Nanobody design review: SgcJ/EcaC family oxidoreductase

The target is an SgcJ/EcaC family oxidoreductase from a Myxococcales bacterium: MGDPGHDLAALVRRFNDAFNRVDLDAVIDLFAVDAIYVTLEGRVRRGRAAIRRELAPQFRGVFGRLTFEELDLAVDPTRGRVTLRWRCHHDLTAAAAGVGDELRRRAWRALYGRGAVWEGIDLLHLEGGMVVEKHTFTKALLPRARRARG

The starting nanobody, numbered sequentially rather than by an antibody scheme, is: QVQLQESGGGLVAAGGSLRLSCAASGNINNILAIGWYRQAPGKERELVASIVRDDDILYADSVKGRFTISRDNAKNTVYLAMASLKPEDTAVYYCAAFPFKLGEPYLYPKISINYWGQGTQVTVSS

Folding the sequences together gives this model.
């Protein structure tokens, strides 16, 4: 099996699955030791420790339970790049880990009701079976409230 | 601009009771959540109790069953009734408000703009 495009797509899907399992350790293990994460606000986080600190509130449930639905996946095997287009669903009824996290989640729920949705793109640089760069872009700066289900 | 003024702190014996008040004034129509934090010497400020919107009440585990948060909308005042006080409850208690601004795109996902009162000391003697 020498299909680099298939291998890169599989890696990115494994990475996305770790987010969806709410498994921060698995996410961090897939980042290279000196990886770069550029957040949707344009903040640069360098190295696993900084990336972990940036992602931790999300994995503690501050924004509810997040599920990233794959909408599209484009692979450039020559450059080791993958573009993942996603839709993020926030279940804002899911409890957070700590009381301060829970206050933040309840504030989000007050704004969005039971849930919220974002669309975005990650541009991922992959090398040696690891994510060396993750650049996150969103369609809008704010999520949209999901319709209530009757 | 929101102003928060705490009152009701003091010295009380263990097992006693106090009621803290937080009067809110200014542009209060945009407050998403209001509540109480405390900071003991040498410790970080921690959430005690909060009301989100009108009726979503949250307590820290350490105060559940002993503290009650309530509000009087006519007076724009939030109360913290503190019963069965322990020496561990000794702290400066701060009123805090989380405003909401419609159409402010940079506020999300970071709802972190807070207004704080000046604090009121609660001391629980053994």
């Amino acid at each position: 099996m020498g299909d680099p495009g298939h291998d890169l797509a599989a890696l990115v899907r494994r990475f996305n699955d770790a987010f969806n399992r709410v498994d921060l350790d698995a996410v961090i293990d897939l980042f290279a030791v000196d990886a770069i994460y550029v957040t949707l606000e344009g903040r640069v986080r360098r190295g696993r420790a900084a990336i972990r600190r940036e992602l931790a509130p999300q994995f503690r449930g501050v924004f509810g339970r997040l599920t990233f639905e794959e909408l599209d996946l484009a692979v450039d095997p020559t450059r080791g790049r993958v573009t993942l287009r996603w839709r993020c669903h926030h279940d804002l009824t899911a409890a957070a880990a700590g009381v301060g996290d829970e206050l933040r989640r309840r504030a989000w729920r007050a704004l969005y009701g039971r849930g919220a949705v974002w669309e975005g793109i990650d541009l991922l640089h992959l090398e040696g079976g690891m994510v060396v760069e993750k650049h996150t872009f969103t369609k809008a700066l704010l999520p949209r409230a999901r319709r209530a289900r009757g | 601009q929101v102003q928060l003024q705490e009152s009701g702190g003091g010295l009380v014996a263990a097992g006693g009771s106090l009621r803290l008040s937080c009067a809110a004034s200014g542009n209060i129509n945009n407050i998403l959540a209001i509540g109480w934090y405390r900071q003991a010497p040498g410790k970080e400020r921690e959430l005690v109790a909060s009301i989100v919107r009108d009726d979503d009440i949250l307590y820290a585990d350490s105060v559940k069953g002993r503290f009650t948060i309530s509000r009087d909308n006519a007076k724009n005042t939030v109360y913290l009734a503190m019963a069965s006080l322990k020496p561990e409850d000794t702290a400066v208690y701060y009123c805090a408000a989380f405003p909401f601004k419609l159409g402010e795109p940079y506020l999300y996902p970071k709802i972190s703009i807070n207004y704080w009162g000046q604090g009121t000391q609660v001391t629980v003697s053994s």

All structures and effects of mutation described here are computed predictions, not measurements.

The modeled complex suggests that L107G/I111P loosens binding relative to the starting design. Both sites lie in CDR3. Binder L107 has no stable contact, and glycine there only grazes target E41 and F63. Binder I111 brushes target R104, W108 and L111, while proline brushes only R104. Such faint contacts explain little, and the start remains the incumbent.

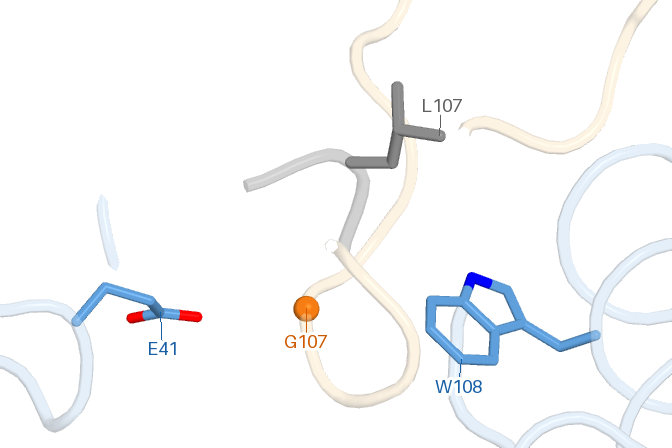
L107G near target E41 and W108, with the old binder superposed on the new pose, the old side chain gray, the new one orange and target residues blue. Each close-up shows one of several predicted models, with close polar atoms joined by dashes; the text counts only contacts that most of the models share.

F98L seems to diminish predicted affinity sharply. In the incumbent, this CDR3 phenylalanine rests against the target's helical residues L103 and R104, and with leucine no reliable pose emerges. The smaller side chain may leave that surface underfilled, at least among these neighbors. The mutation is set aside.

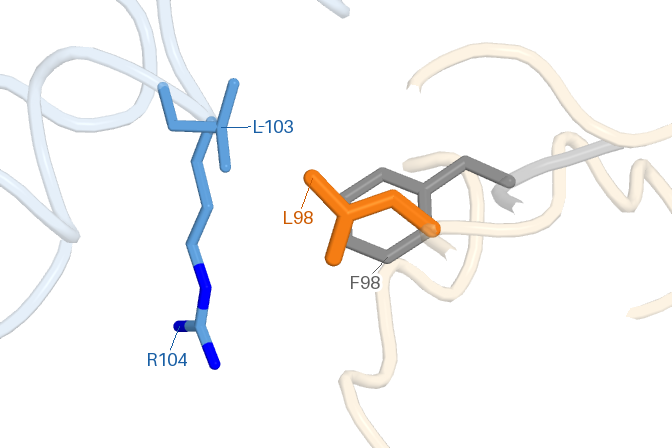
F98L beside target L103 and R104.

Set against the incumbent, L58D/Y59F is predicted to bind more weakly. In CDR2, L58 lies across target V99, E102, L103 and R106, whereas Y59 merely skims V99. The mutant cannot be placed with confidence and is dropped. A carboxylate beside greasy residues and the acidic E102 is the likelier culprit, though neither mutation is tested alone.

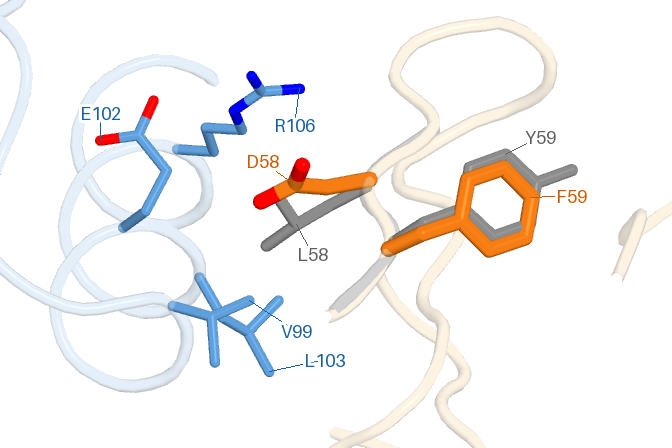
L58D/Y59F superposed on the earlier pose, with target V99, E102, L103 and R106.

S50Y/I57L/F98Y is expected to bind about as well as the incumbent. Binder position 50, in CDR2, still leans on target L103. Position 57 keeps its hydrogen bond to target R106, as suits a bond made through the backbone. Binder Y98 retains the L103 contact but loses R104. With no net gain, the incumbent stays.

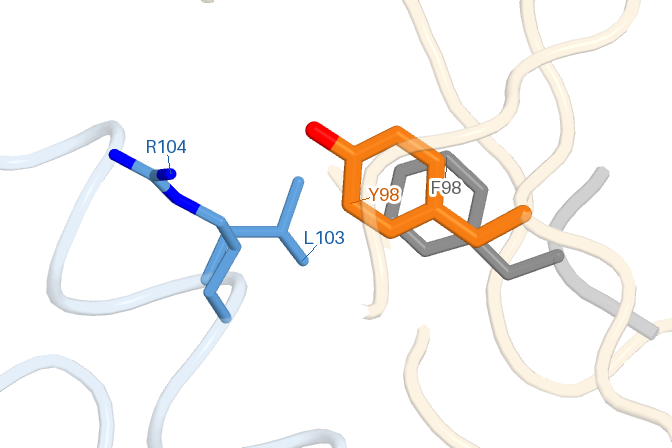
F98Y beside target L103 and R104.

For S50G/L58P/F100Y, the predicted call is much worse. The mutant alters the binder's contacts with target L103 at position 50, with the V99 to R106 patch at 58, and with target L111 at 100 in CDR3. It has no credible pose and is discarded. Proline may both shorten the reach of position 58 and strain its backbone, but the blame cannot be divided.

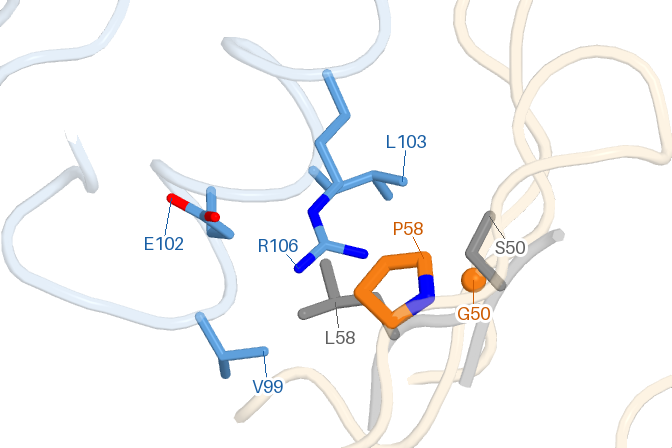
L58P and S50G with target V99, E102, L103 and R106.

Modeling suggests that V52F/Y108P/I111P tightens binding. In CDR2, V52 reaches only target R106, while phenylalanine spreads over L103, R106 and A107. Both CDR3 prolines lack stable contacts, replacing residues that barely met the target. Binder D54 now meets target A110, framework L47 leaves target V99 and L103, and binder L58 also leaves V99. Broader nonpolar cover of the helix is a plausible cause, though the prolines may help by stiffening the loop. All three mutations enter the incumbent.

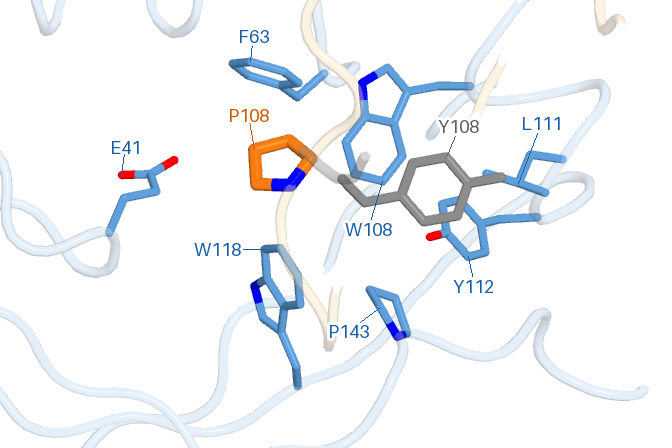
Y108P with target E41, W108, L111, Y112 and P143 among the surrounding residues.

L32F/D54Y/P108A appears to cut computed affinity steeply. Beforehand, L32 in CDR1 sits on target A107 and L111, binder D54 sits on A110, and binder P108 has no lasting contact. Afterward, the pose is too uncertain to read. Alanines let a partner come close to the helix, so added rings may simply not fit. The incumbent stands.

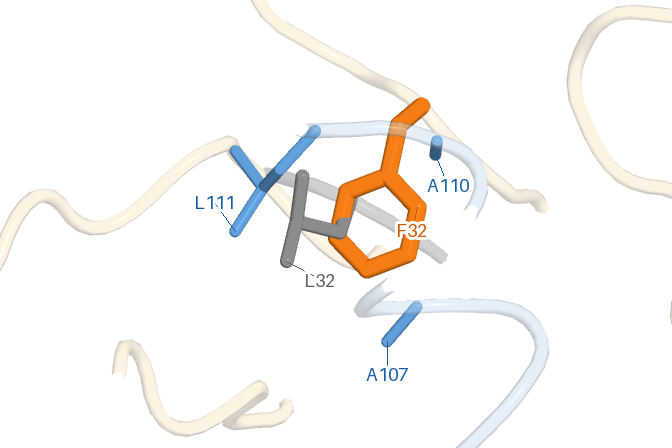
L32F beside target A107, A110 and L111.

Compared with the incumbent, D56Y is expected to bind far more weakly. This CDR2 aspartate forms a salt bridge with target R106, which neutral tyrosine cannot reproduce, and the mutant finds no dependable pose. As a lone mutation it points directly to position 56, probably through lost charge, added bulk or both. D56 stays.

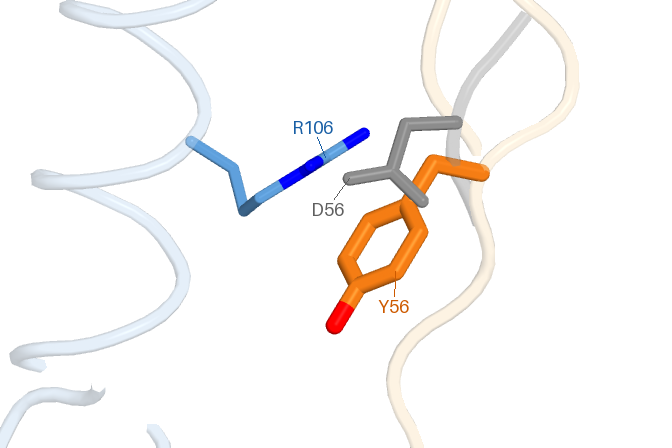
D56Y beside target R106.

The F100Y mutant is predicted to bind the target better. Either ring rests on target L111, so the contacts do not explain the gain, although the hydroxyl might suit a partly exposed edge. The result also suggests that F100Y was not the main problem in S50G/L58P/F100Y. Y100 joins the incumbent.

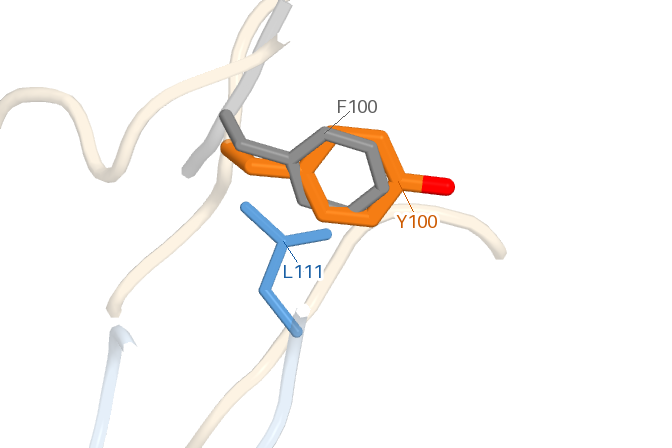
F100Y beside target L111.

G103E/P105E/L107G comes out worse in the prediction. In the incumbent, CDR3 residues G103 and P105 have no steady partner, and L107 grazes target L142. Both glutamates come lightly against target R144, binder E105 also brushes E41, and binder G107 makes a backbone hydrogen bond to R144. These peripheral contacts may not repay the flexibility gained by losing a proline and adding a glycine at 107. None of the mutations is kept.

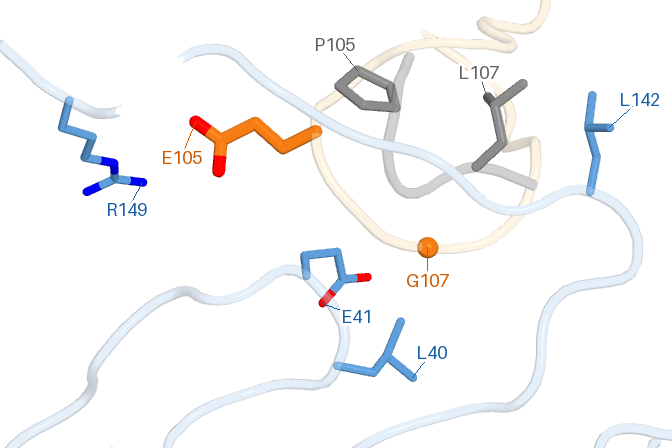
L107G and P105E with target L40, E41, L142 and R149.

The modeled complex indicates that F98L/K110R strengthens binding. Binder position 98 goes from lying on target L103 and A107 to just brushing R104 and A107. In CDR3, K110 contacts target W108 but sits near the target's like-charged R43, while arginine keeps the W108 contact without that apparent conflict. Binder P111 and S112 gain backbone hydrogen bonds to target R104, suggesting that the loop settles differently. F98L alone was very costly in the starting design, so its effect seems to depend on its surroundings. Both mutations are carried forward.

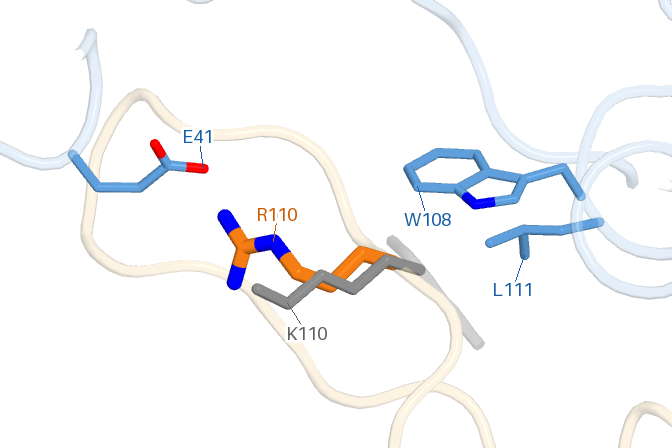
K110R with target E41, W108 and L111.

F52I/P111I is predicted to lower affinity. Isoleucine at 52 keeps target L103 and R106 but misses A107. At 111 it keeps target A107 and W108 but loses the backbone bond to R104. Binder L47 returns to target V99 and L103, and S50 settles on L103, yet binder L32 and D54 leave target A110 and L58 leaves R106. The trade suggests that holding the middle of the helix matters more than framework contact near V99. The incumbent is unchanged.

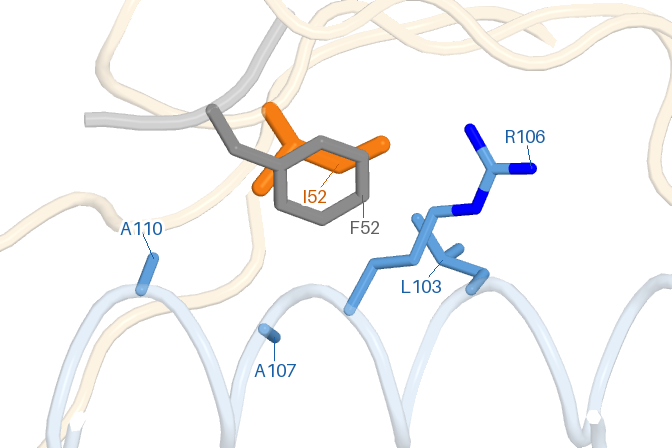
F52I with target L103, R106, A107 and A110.

Next to the incumbent, L32I/L58K/R110H is predicted to bind much more weakly. It changes the binder residues covering target A107, A110 and L111 (position 32), E102, L103 and R106 (58), and W108 (110), and no trustworthy pose results. Lysine at 58 could pair with target E102, but would also put positive charge beside R106 and L103. Any of the mutations may contribute, and none is kept.

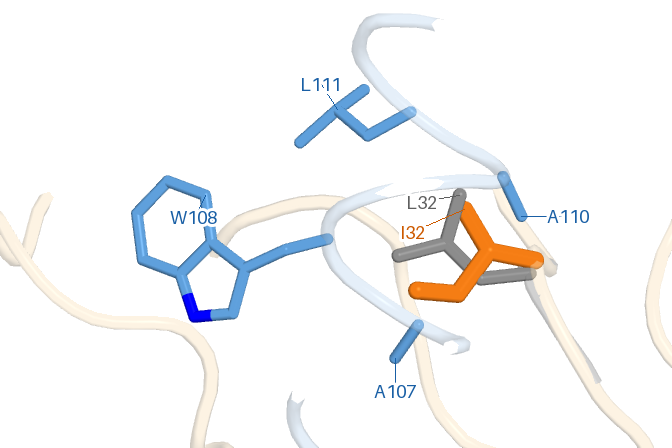
L32I superposed on the earlier pose, with target A107, W108, A110 and L111.

S50A/F52Y/S112D is expected to bind far worse. In the incumbent, S50 only skims target L103, F52 covers L103, R106 and A107, and S112 in CDR3 bonds to R104 through the backbone. The mutant has no convincing placement and is dropped. A hydroxyl at 52 might be buried without a partner, or aspartate might disturb the loop at 112.

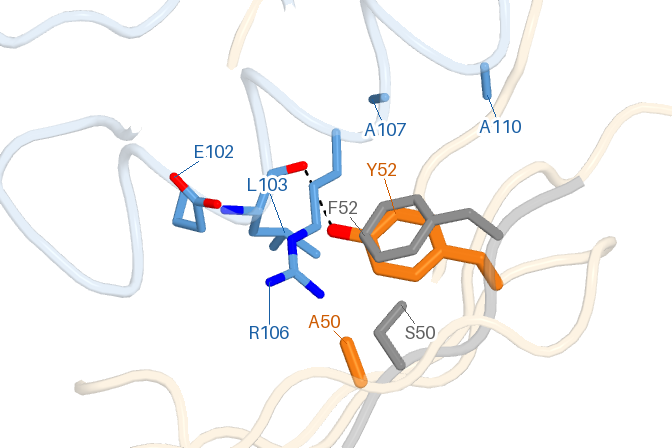
F52Y and S50A with target E102, L103, R106, A107 and A110.

The computed call on D56N/L98I/Y106F is worse. Binder N56 gives up the salt bridge and only grazes target R106 and R109. Binder I98 sits more fully on target L103 and A107, but binder P111 loses its backbone bond to R104. In CDR3, position 106 rests on target A140 with either ring. Asparagine is about the size of aspartate, so alongside D56Y this suggests that charge matters at 56, though the other mutations cloud the comparison. The incumbent stays.

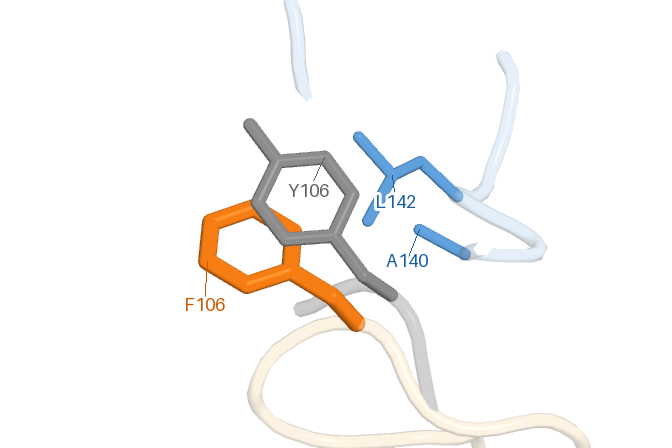
Y106F beside target A140 and L142.

Modeling suggests that F52R/D54S greatly loosens binding. Binder F52 had covered target L103, R106 and A107, and D54 had met A110, but the mutant yields no reliable pose. Arginine would bring positive charge to a largely nonpolar site beside target R106, just as a nearby binder acid is removed. The pair is not kept.

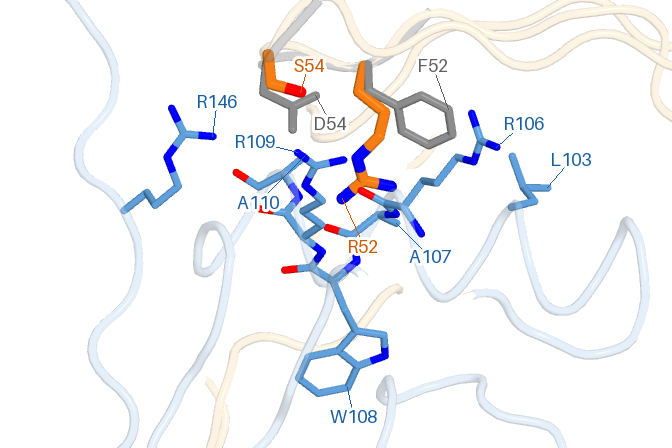
F52R/D54S superposed on the earlier pose, with target L103, R106, A107, R109 and A110 among those drawn.

Y106W seems to leave predicted affinity intact. Binder Y106 rests on the target's loop residue A140, while tryptophan instead brushes L40 and R144. This edge of the interface apparently accepts a larger ring without rewarding it, and Y106 remains.

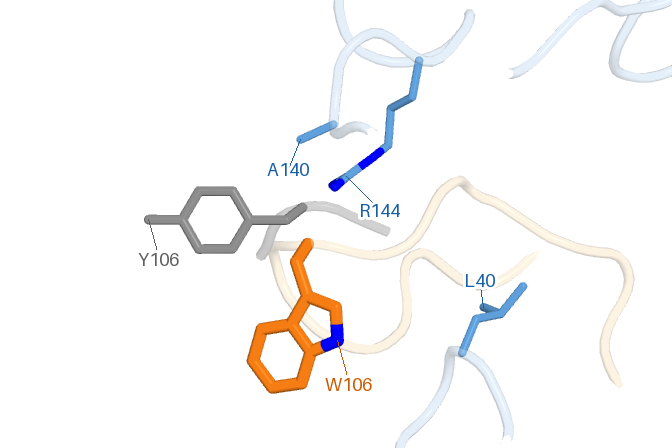
Y106W with target L40, A140 and R144.

The best design carries V52F/F98L/F100Y/Y108P/K110R/I111P. It is predicted to bind far better than the start, although its modeled interface is only moderately certain. Its sequence is: QVQLQESGGGLVAAGGSLRLSCAASGNINNILAIGWYRQAPGKERELVASIFRDDDILYADSVKGRFTISRDNAKNTVYLAMASLKPEDTAVYYCAALPYKLGEPYLPPRPSINYWGQGTQVTVSS

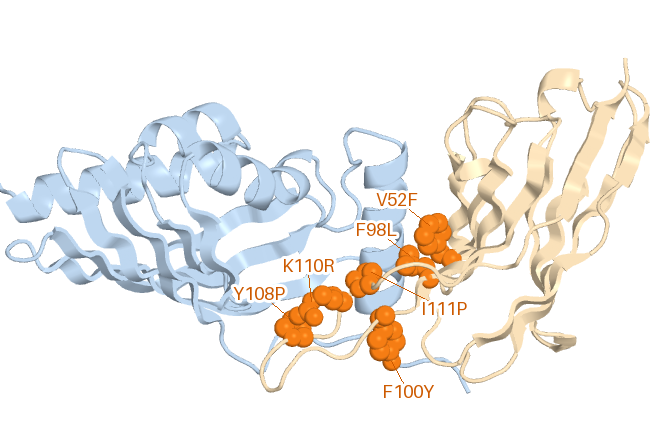
The whole final complex, with the target pale blue, the binder pale orange and side chains that differ from the start as orange spheres.

The predictions favor a binder that covers the target's helical stretch from E102 to Y112 with well-fitted nonpolar side chains and engages its arginines. In CDR1 and CDR2, that means leucine at 32 over target A107, A110 and L111, phenylalanine at 52 over L103, R106 and A107, and leucine at 58 over E102, L103 and R106. Target R106 also takes a salt bridge from binder D56 and a backbone bond from position 57. In CDR3, they favor tyrosine at 100 against target L111, arginine at 110 against W108, and a loop shape that lets P111 and S112 bond to target R104 through the backbone. Position 98 depends on context, and 106 accepts either tyrosine or tryptophan.

The predictions most clearly disfavor replacing binder D56. From combined mutants only, they also argue against charge or proline at 58, polar or charged groups at 52, extra bulk at 32 and 54, and glycine at 107.